# Designing a nanobody against a bacterial cupin domain

A lysine stood out on one loop of the target, a bacterial Cupin type-2 domain-containing protein, offering a positive charge beside a patch of valines, leucines and glycines. A nanobody directed at this surface was changed step by step, with a script choosing the replacements. Each variant was compared with the best design so far, here called the template. All structures and binding effects described here were computed, not measured.

Target sequence: MYVENKDVALTDLGGGVVRKVLAYSENLMSVELHFDKGAVGAKHSHPHEQIGYLISGSLLFQEAGKEDKVLVAGDTYYVEPDVEHGVVALEETMLLDIFTPMRKDFV

Starting nanobody: QLQLVESGGGLVQAGGSMRLSCAASGSTSSYYMGWHRQAPGKQRELVAAIVGGITIYDDSVKGRFTISRDNTKNTVYLQMNSLKVEDTAVYYCAREGSKDSYEYYWGQGTQVTVSS

Here is the predicted structure of the unmutated complex.
Amino acid sequence: MYVENKDVALTDLGGGVVRKVLAYSENLMSVELHFDKGAVGAKHSHPHEQIGYLISGSLLFQEAGKEDKVLVAGDTYYVEPDVEHGVVALEETMLLDIFTPMRKDFV
Amino acid sequence: QLQLVESGGGLVQAGGSMRLSCAASGSTSSYYMGWHRQAPGKQRELVAAIVGGITIYDDSVKGRFTISRDNTKNTVYLQMNSLKVEDTAVYYCAREGSKDSYEYYWGQGTQVTVSS
Repeated sequence: MYVENKDVALTDLGGGVVRKVLAYSENLMSVELHFDKGAVGAKHSHPHEQIGYLISGSLLFQEAGKEDKVLVAGDTYYVEPDVEHGVVALEETMLLDIFTPMRKDFV
Repeated sequence: QLQLVESGGGLVQAGGSMRLSCAASGSTSSYYMGWHRQAPGKQRELVAAIVGGITIYDDSVKGRFTISRDNTKNTVYLQMNSLKVEDTAVYYCAREGSKDSYEYYWGQGTQVTVSS
């Protein structure tokens, strides 16, 4: 299975954030996110494990119980189940999030 | 329920200065706090933000505006210098939302009018 990015529908989440749900199955989901400069992924938690990879730009990564960290293109973050986390785009930023299991609320 | 109350807006001549304040009813210290503005017929846009020890500015205000925070007062400030007519807008204080949200908590706004 493959997904051509140009064919994926955009979801405008507001606040300068746009989402594309890419390839997924019940147990794995890839999601592309675009953040305008200063756009915020507010602190939240979910039971899904999450890996994020910065395609371009830079963001402030905030994770409960840990110091804030600036991440740049090529960097990765991992979020354990139910750990509160958030992000702030320090410049226009594109990232790829991987969830397991899939985020049923995205489809 | 978080409340954000802006103050300090008004009429000012081009080239002048003005300081906006945003008093929050709860803690601001670990959260994104921002100033956004909306000119007539335009969408609300970022002006400046502060999160942790990092500040973010829109390019149009860089070098003229300064955002700062006093965590002991749960208050965020926007010092606006060298004001231009194009800075005329309603200025809104924002804090990042909570739980699965790209929504902000917004203040009611304060009008800034820059006359030539």

Numbering runs sequentially along each chain and follows no antibody scheme. In the starting model, that lysine, K43, formed a salt bridge with E96 in the binder's CDR3 loop. The binder's Y32, V51, I54, I56, Y102 and Y104 lay across the neighboring nonpolar surface, and its framework residue D59 paired with another target lysine, K37.

Step 1. The first variant carried V51I/Y102L. In CDR2, V51 had rested on the target's L60 and V88, while Y102 in CDR3 had covered target residues L13, V17 and G41. Predicted affinity decreased sharply, and the starting design remained the template. No reliable bound arrangement emerged, so there were no new contacts to inspect, and this step alone could not separate the two replacements.

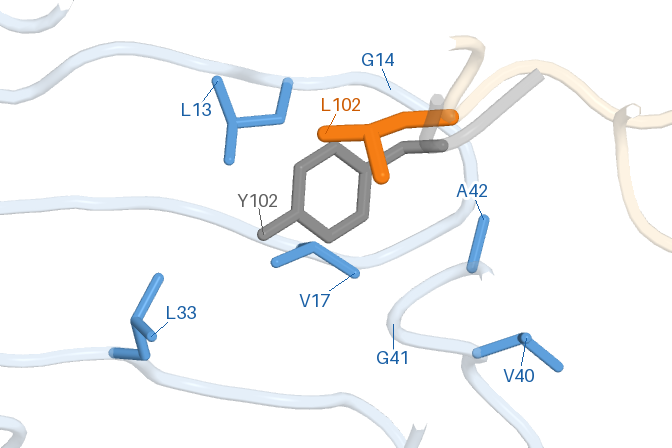
Y102L near target residues L13, V17 and G41, with the old side chain in gray, the new one in orange and the target's residues in blue. Here and below, any dashes link polar atoms that lie close in one sampled model; only those that persist from model to model count as bonds in the text.

Step 2. S30H changed a CDR1 serine whose backbone had hydrogen bonded to the target's K43 and Q62. Predicted affinity was about the same, and serine stayed. Histidine kept the bond to K43, though not the one to Q62. A contact made through the main chain probably left some freedom in the choice of side chain.

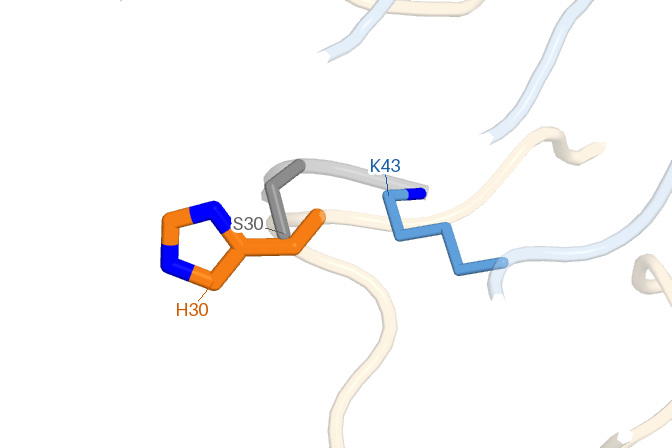
S30H beside the target's K43.

Step 3. E96N replaced the CDR3 glutamate that had leaned on the target's V40 and held K43 through both a salt bridge and a hydrogen bond to its backbone. The variant came out far behind in the prediction and was dropped. Asparagine retained only the V40 contact. Binder S30 also lost its bonds to K43 and Q62, binder Y32 traded the target's V88 for G38, and binder L46 met target K37. A shorter, neutral side chain apparently could not anchor the lysine's loop.

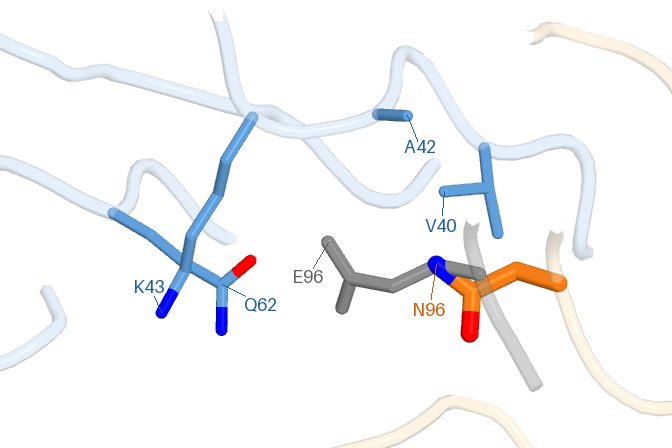
E96N with target residues V40, A42, K43 and Q62.

Step 4. T28S removed a methyl group from a CDR1 residue with no lasting target contact. The replacement was computed to be roughly neutral and was not kept. Serine made no steady contact either. Elsewhere, binder Y31, L46 and K99 gained contacts with target Q62, K37 and E84, respectively, while the binder lost its S30 hydrogen bonds and E96 salt bridge. These shifts may have offset each other.

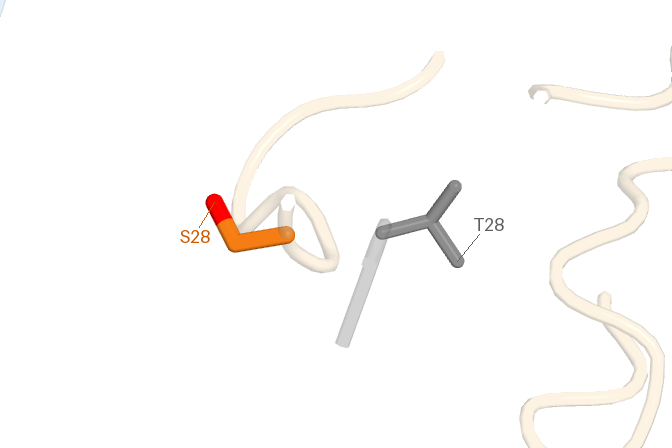
T28S, with the old binder laid onto the new pose and no target residue near enough to draw.

Step 5. D100E lengthened a CDR3 aspartate that had only grazed the target's H44 and R103. Predicted affinity increased, and this variant became the template. Glutamate lay against H44, hydrogen bonded to it and formed a salt bridge with R103. The extra methylene probably supplied the necessary reach, outweighing the approach to a like charge on the target's D105.

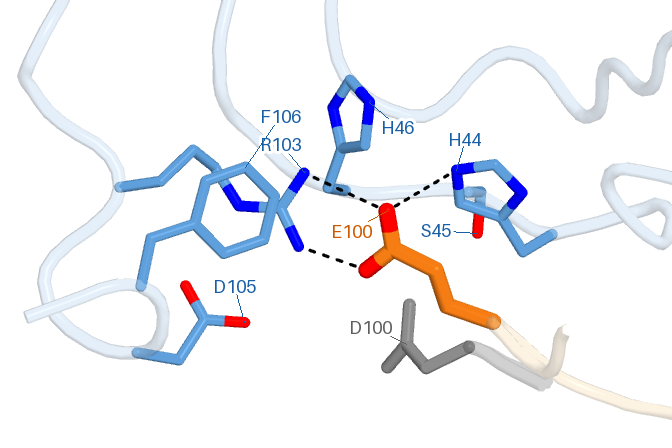
D100E with target residues H44, R103 and D105.

Step 6. V51I, now on its own, enlarged the CDR2 valine that sat on the target's L60 and V88. It was expected to hurt, so valine stayed. Isoleucine touched the same residues, and the contacts therefore did not explain the loss. One possibility is that the space suited valine too closely to take another carbon comfortably.

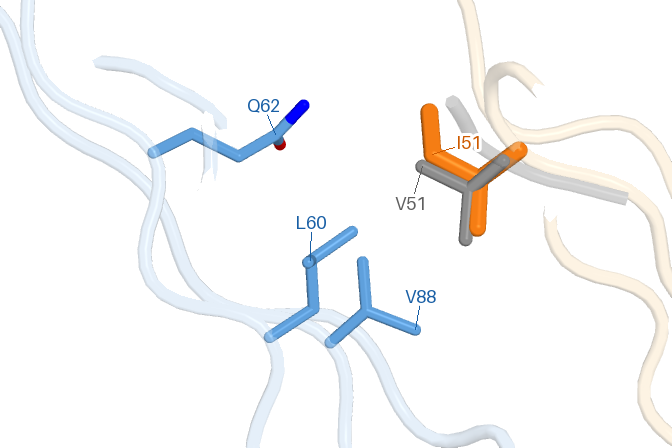
V51I against target residues L60, Q62 and V88.

Step 7. K99I/E100D altered adjacent CDR3 positions. K99 had only brushed the target's K43 and H44, whereas E100 had engaged its H44 and R103. Predicted affinity was lower, and the template held. I99 settled against H44, but D100 lost the hydrogen bond and salt bridge. Binder Y102 also left target F35, and binder Y104 lost a bond to the backbone of target G38. Undoing step 5 was a plausible cause, though the isoleucine's own effect remained unknown.

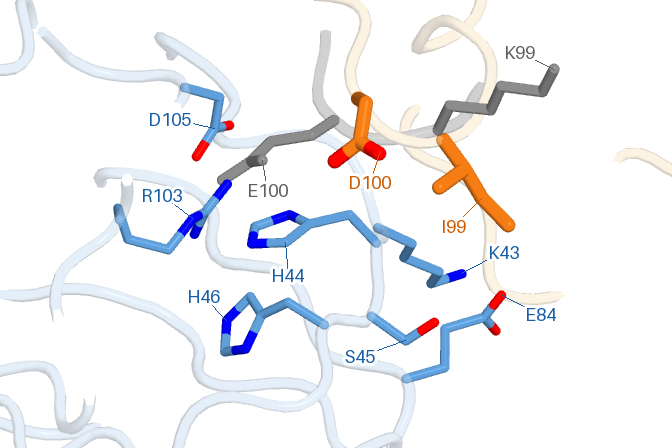
K99I/E100D with target residues K43, H44, E84 and R103.

Step 8. G97F/Y102H replaced a CDR3 glycine in faint contact with the target's A42, together with the tyrosine lying on its L13, V17, F35 and G41. The pair was computed to be strongly unfavorable and was discarded. The nanobody could no longer be placed with confidence. Phenylalanine may have crowded the loop, or the smaller, more polar histidine may have covered the nonpolar patch poorly.

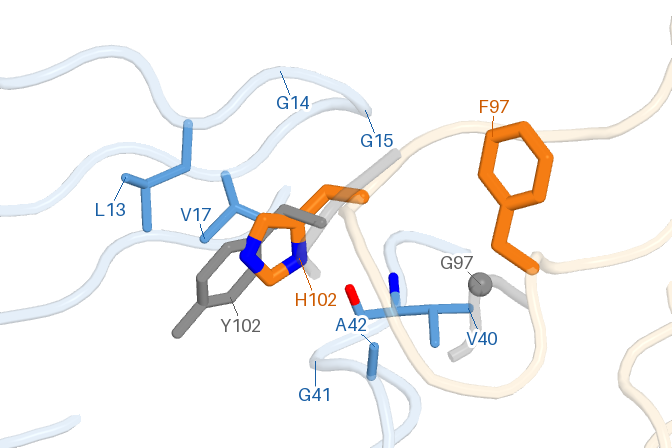
G97F/Y102H near target residues L13, V17, G41 and A42.

Step 9. E96Y put an aromatic ring in place of the binder glutamate that contacted the target's V40 and K43. Predicted affinity was far lower, and glutamate was retained. The model offered no trustworthy complex. Tyrosine and asparagine differ greatly in size but both lack a negative charge, which suggested that an acid able to reach K43 mattered here.

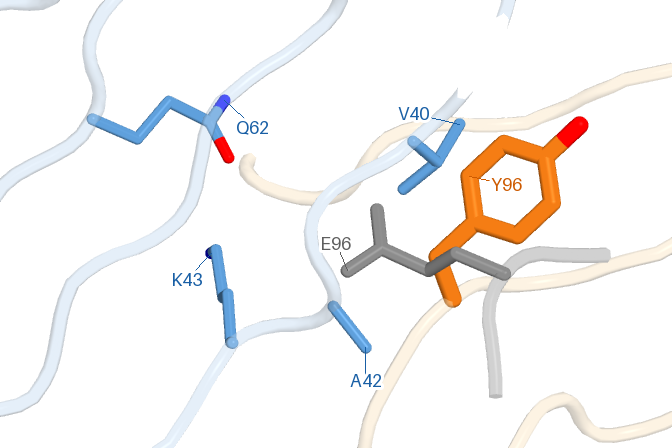
E96Y with target residues V40, A42, K43 and Q62.

Step 10. Y32R/V51W changed both CDR1 and CDR2. Y32 had lain across the target's V40 and V88 and hydrogen bonded to its G38 backbone, while V51 had touched target L60 and V88. The combination was expected to hurt badly and was set aside. No dependable binding geometry was found. A charge among nonpolar residues and a bulky ring at a valine's position were both plausible causes.

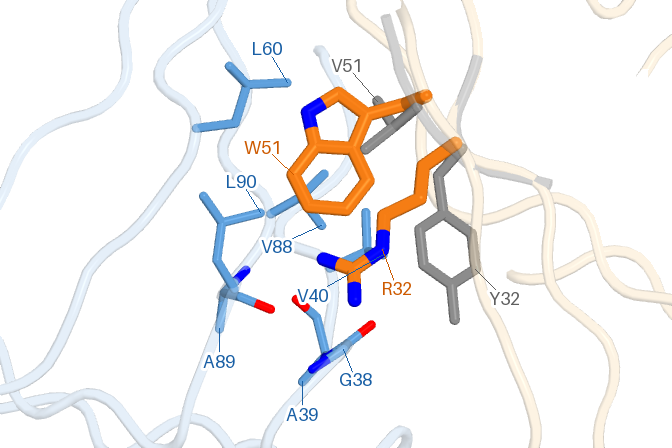
Y32R/V51W laid onto the earlier design's pose, with target residues G38, V40, L60 and V88.

Step 11. Y102P exchanged the CDR3 tyrosine covering the target's L13, V17, F35 and G41 for proline. Predicted affinity decreased steeply, leaving the template unchanged. Proline made only a glancing contact with target A42, and binder E100 lost its hold on target H44 and R103. Removing the aromatic ring probably uncovered the patch, and proline's constrained backbone may also have reshaped the loop.

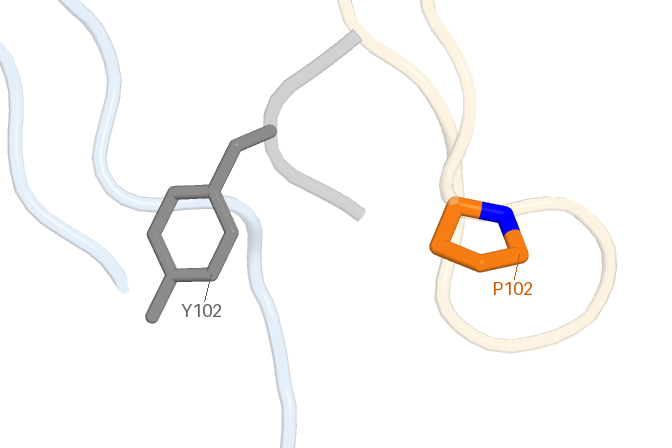
Y102P, with the old binder laid onto the new pose and no target residue within drawing distance.

Step 12. Y57D replaced a CDR2 tyrosine that had bonded through its backbone to the target's K37. The variant came out about level in the prediction, and tyrosine stayed. Aspartate made the same bond, which suggested that the side chain contributed little.

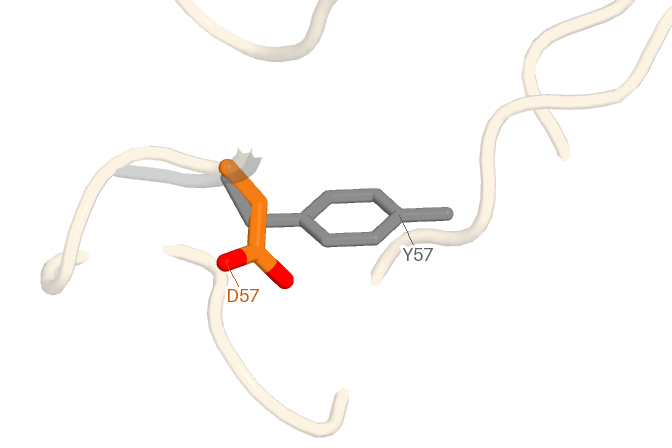
Y57D, with no target residue close enough to be drawn.

Step 13. Y32I substituted a branched aliphatic side chain for the CDR1 ring that touched the target's V40 and V88 and bonded to its G38 backbone. This was computed to be highly unfavorable and was not carried forward. No convincing bound pose remained. Hydrophobicity alone seemed insufficient, since isoleucine offers neither a broad flat face nor a side-chain hydrogen bond donor.

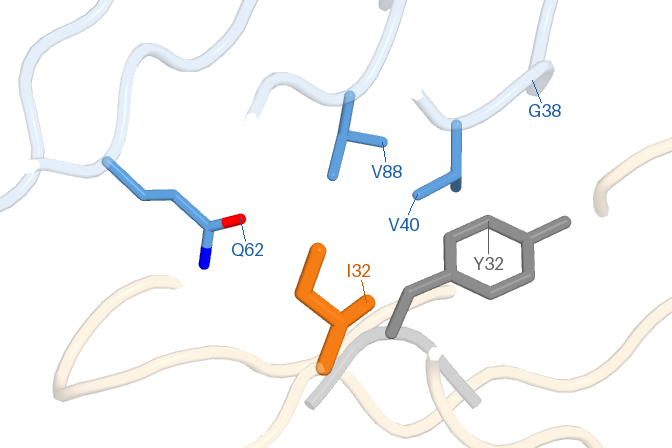
Y32I with target residues G38, V40 and V88.

Step 14. Y32W/E100D enlarged that same ring over the target's G38, V40 and V88, and shortened the glutamate reaching its H44 and R103. The pair came out behind in the prediction, and neither replacement was kept. Tryptophan preserved the tyrosine's contacts, but D100 had no steady partner. Binder Y104 lost its bond to G38, although new packing appeared at target G38 and A42. The shortened acid could have accounted for the loss, but tryptophan was never tested alone.

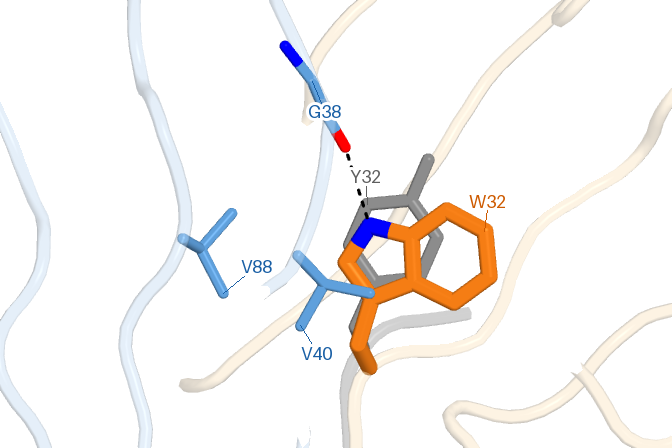
Y32W with target residues G38, V40 and V88.

Step 15. S30D placed an acid at the CDR1 position whose backbone bonded to the target's K43. Predicted affinity decreased, so serine remained. The bond survived, but aspartate formed no salt bridge with the lysine, and binder E96 lost its contact with target V40. Since histidine had been tolerated here, the added negative charge may have been what disturbed the arrangement around K43.

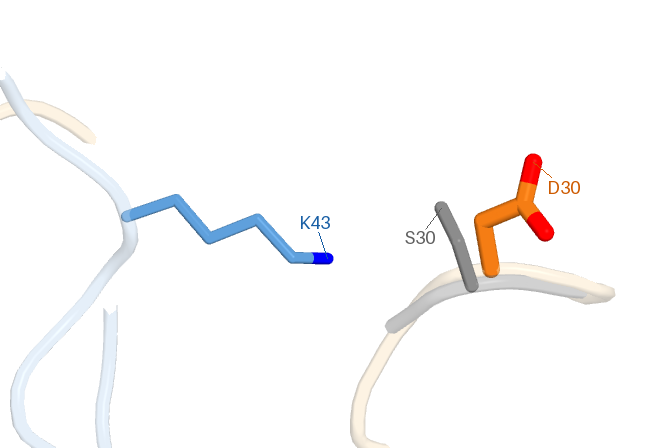
S30D beside the target's K43.

Step 16. S101Q extended a CDR3 serine that had shared a backbone-to-backbone hydrogen bond with the target's A42. Predicted affinity was higher, and the variant became the template. Glutamine kept that bond and nestled against target G41 and H44. Binder E96 gained contact with A42, and binder Y104 bonded to the backbone of target V40. Meanwhile, binder E100 gave up its contacts with H44 and R103, so a closer fit along the target's V40 to H44 stretch apparently more than made up for them.

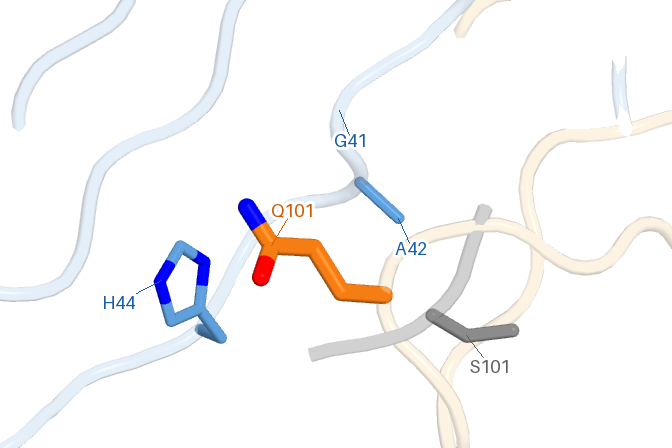
S101Q with target residues G41, A42 and H44.

Step 17. Y57D was tried on the updated template, where the tyrosine's backbone still bonded to the target's K37. Predicted affinity hardly moved, and the replacement was left out. The bond again persisted, as would be expected of a main-chain contact.

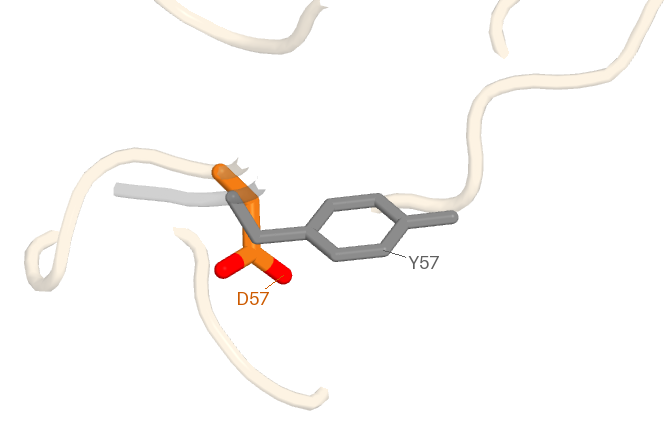
Y57D on the updated template, with no target residue near enough to show.

Step 18. S30G/G52S removed a side chain in CDR1 and added one in CDR2. The S30 backbone had bonded to the target's K43 and Q62, while G52 had scarcely reached its L60 and D68. The pair came out ahead in the prediction and was adopted. G30 preserved the backbone bonds, and S52 formed a new hydrogen bond to D68. That bond was a plausible source of the gain, but glycine's flexibility may also have contributed, and neither replacement was tested alone.

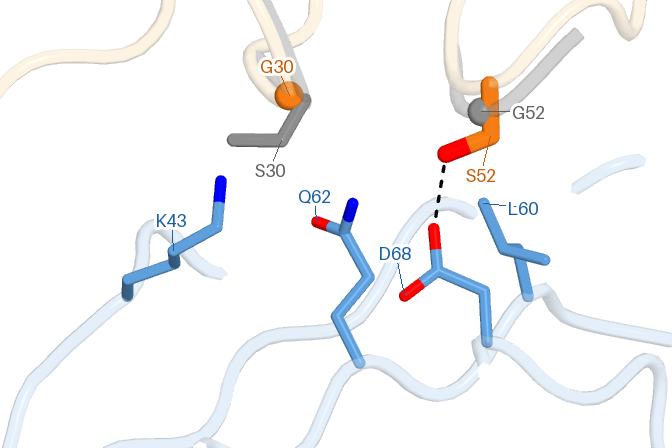
S30G/G52S with target residues K43, L60, Q62 and D68.

The best design overall carried S30G/G52S/D100E/S101Q. Its predicted affinity was far higher than that of the starting nanobody, and its interface was modelled with confidence.

Final nanobody: QLQLVESGGGLVQAGGSMRLSCAASGSTSGYYMGWHRQAPGKQRELVAAIVSGITIYDDSVKGRFTISRDNTKNTVYLQMNSLKVEDTAVYYCAREGSKEQYEYYWGQGTQVTVSS

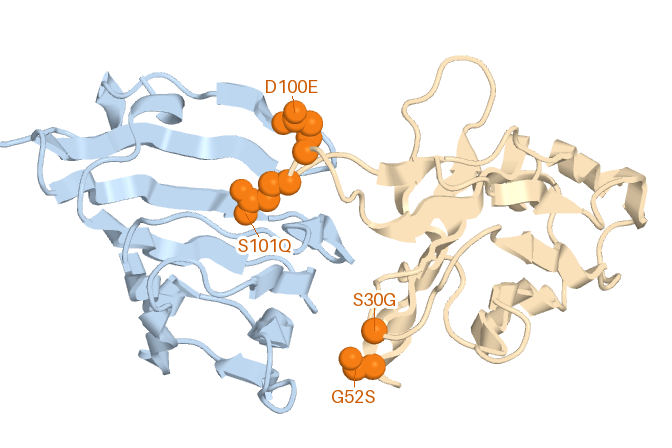
The whole final complex, with the target in pale blue, the binder in pale orange and the side chains that differ from the start as orange spheres.

What this target wanted from a binder, according to the predictions, was a polar grip on its K43 loop and well-fitted cover for the nonpolar surface nearby. They favored glutamate at binder position 96 to pair with K43, tyrosine at 32 over the target's V40 and V88, and tyrosine at 102 over its L13, V17, F35 and G41. A compact valine at 51 suited the target's L60 and V88. Binder I54, I56, D59 and Y104 also made contacts but were never varied.

Around that core, the predictions favored longer polar side chains in CDR3: glutamine at 101, which in the final model also hydrogen bonded to the target's H44, and glutamate at 100, although its contacts faded once the glutamine arrived. Serine at 52, reaching the target's D68, was favored together with glycine at 30, while binder positions 28 and 57 were indifferent to the replacements tried. The predictions argued against removing the acid at 96, putting isoleucine at 32 or proline at 102, enlarging the valine at 51, and placing aspartate at 30.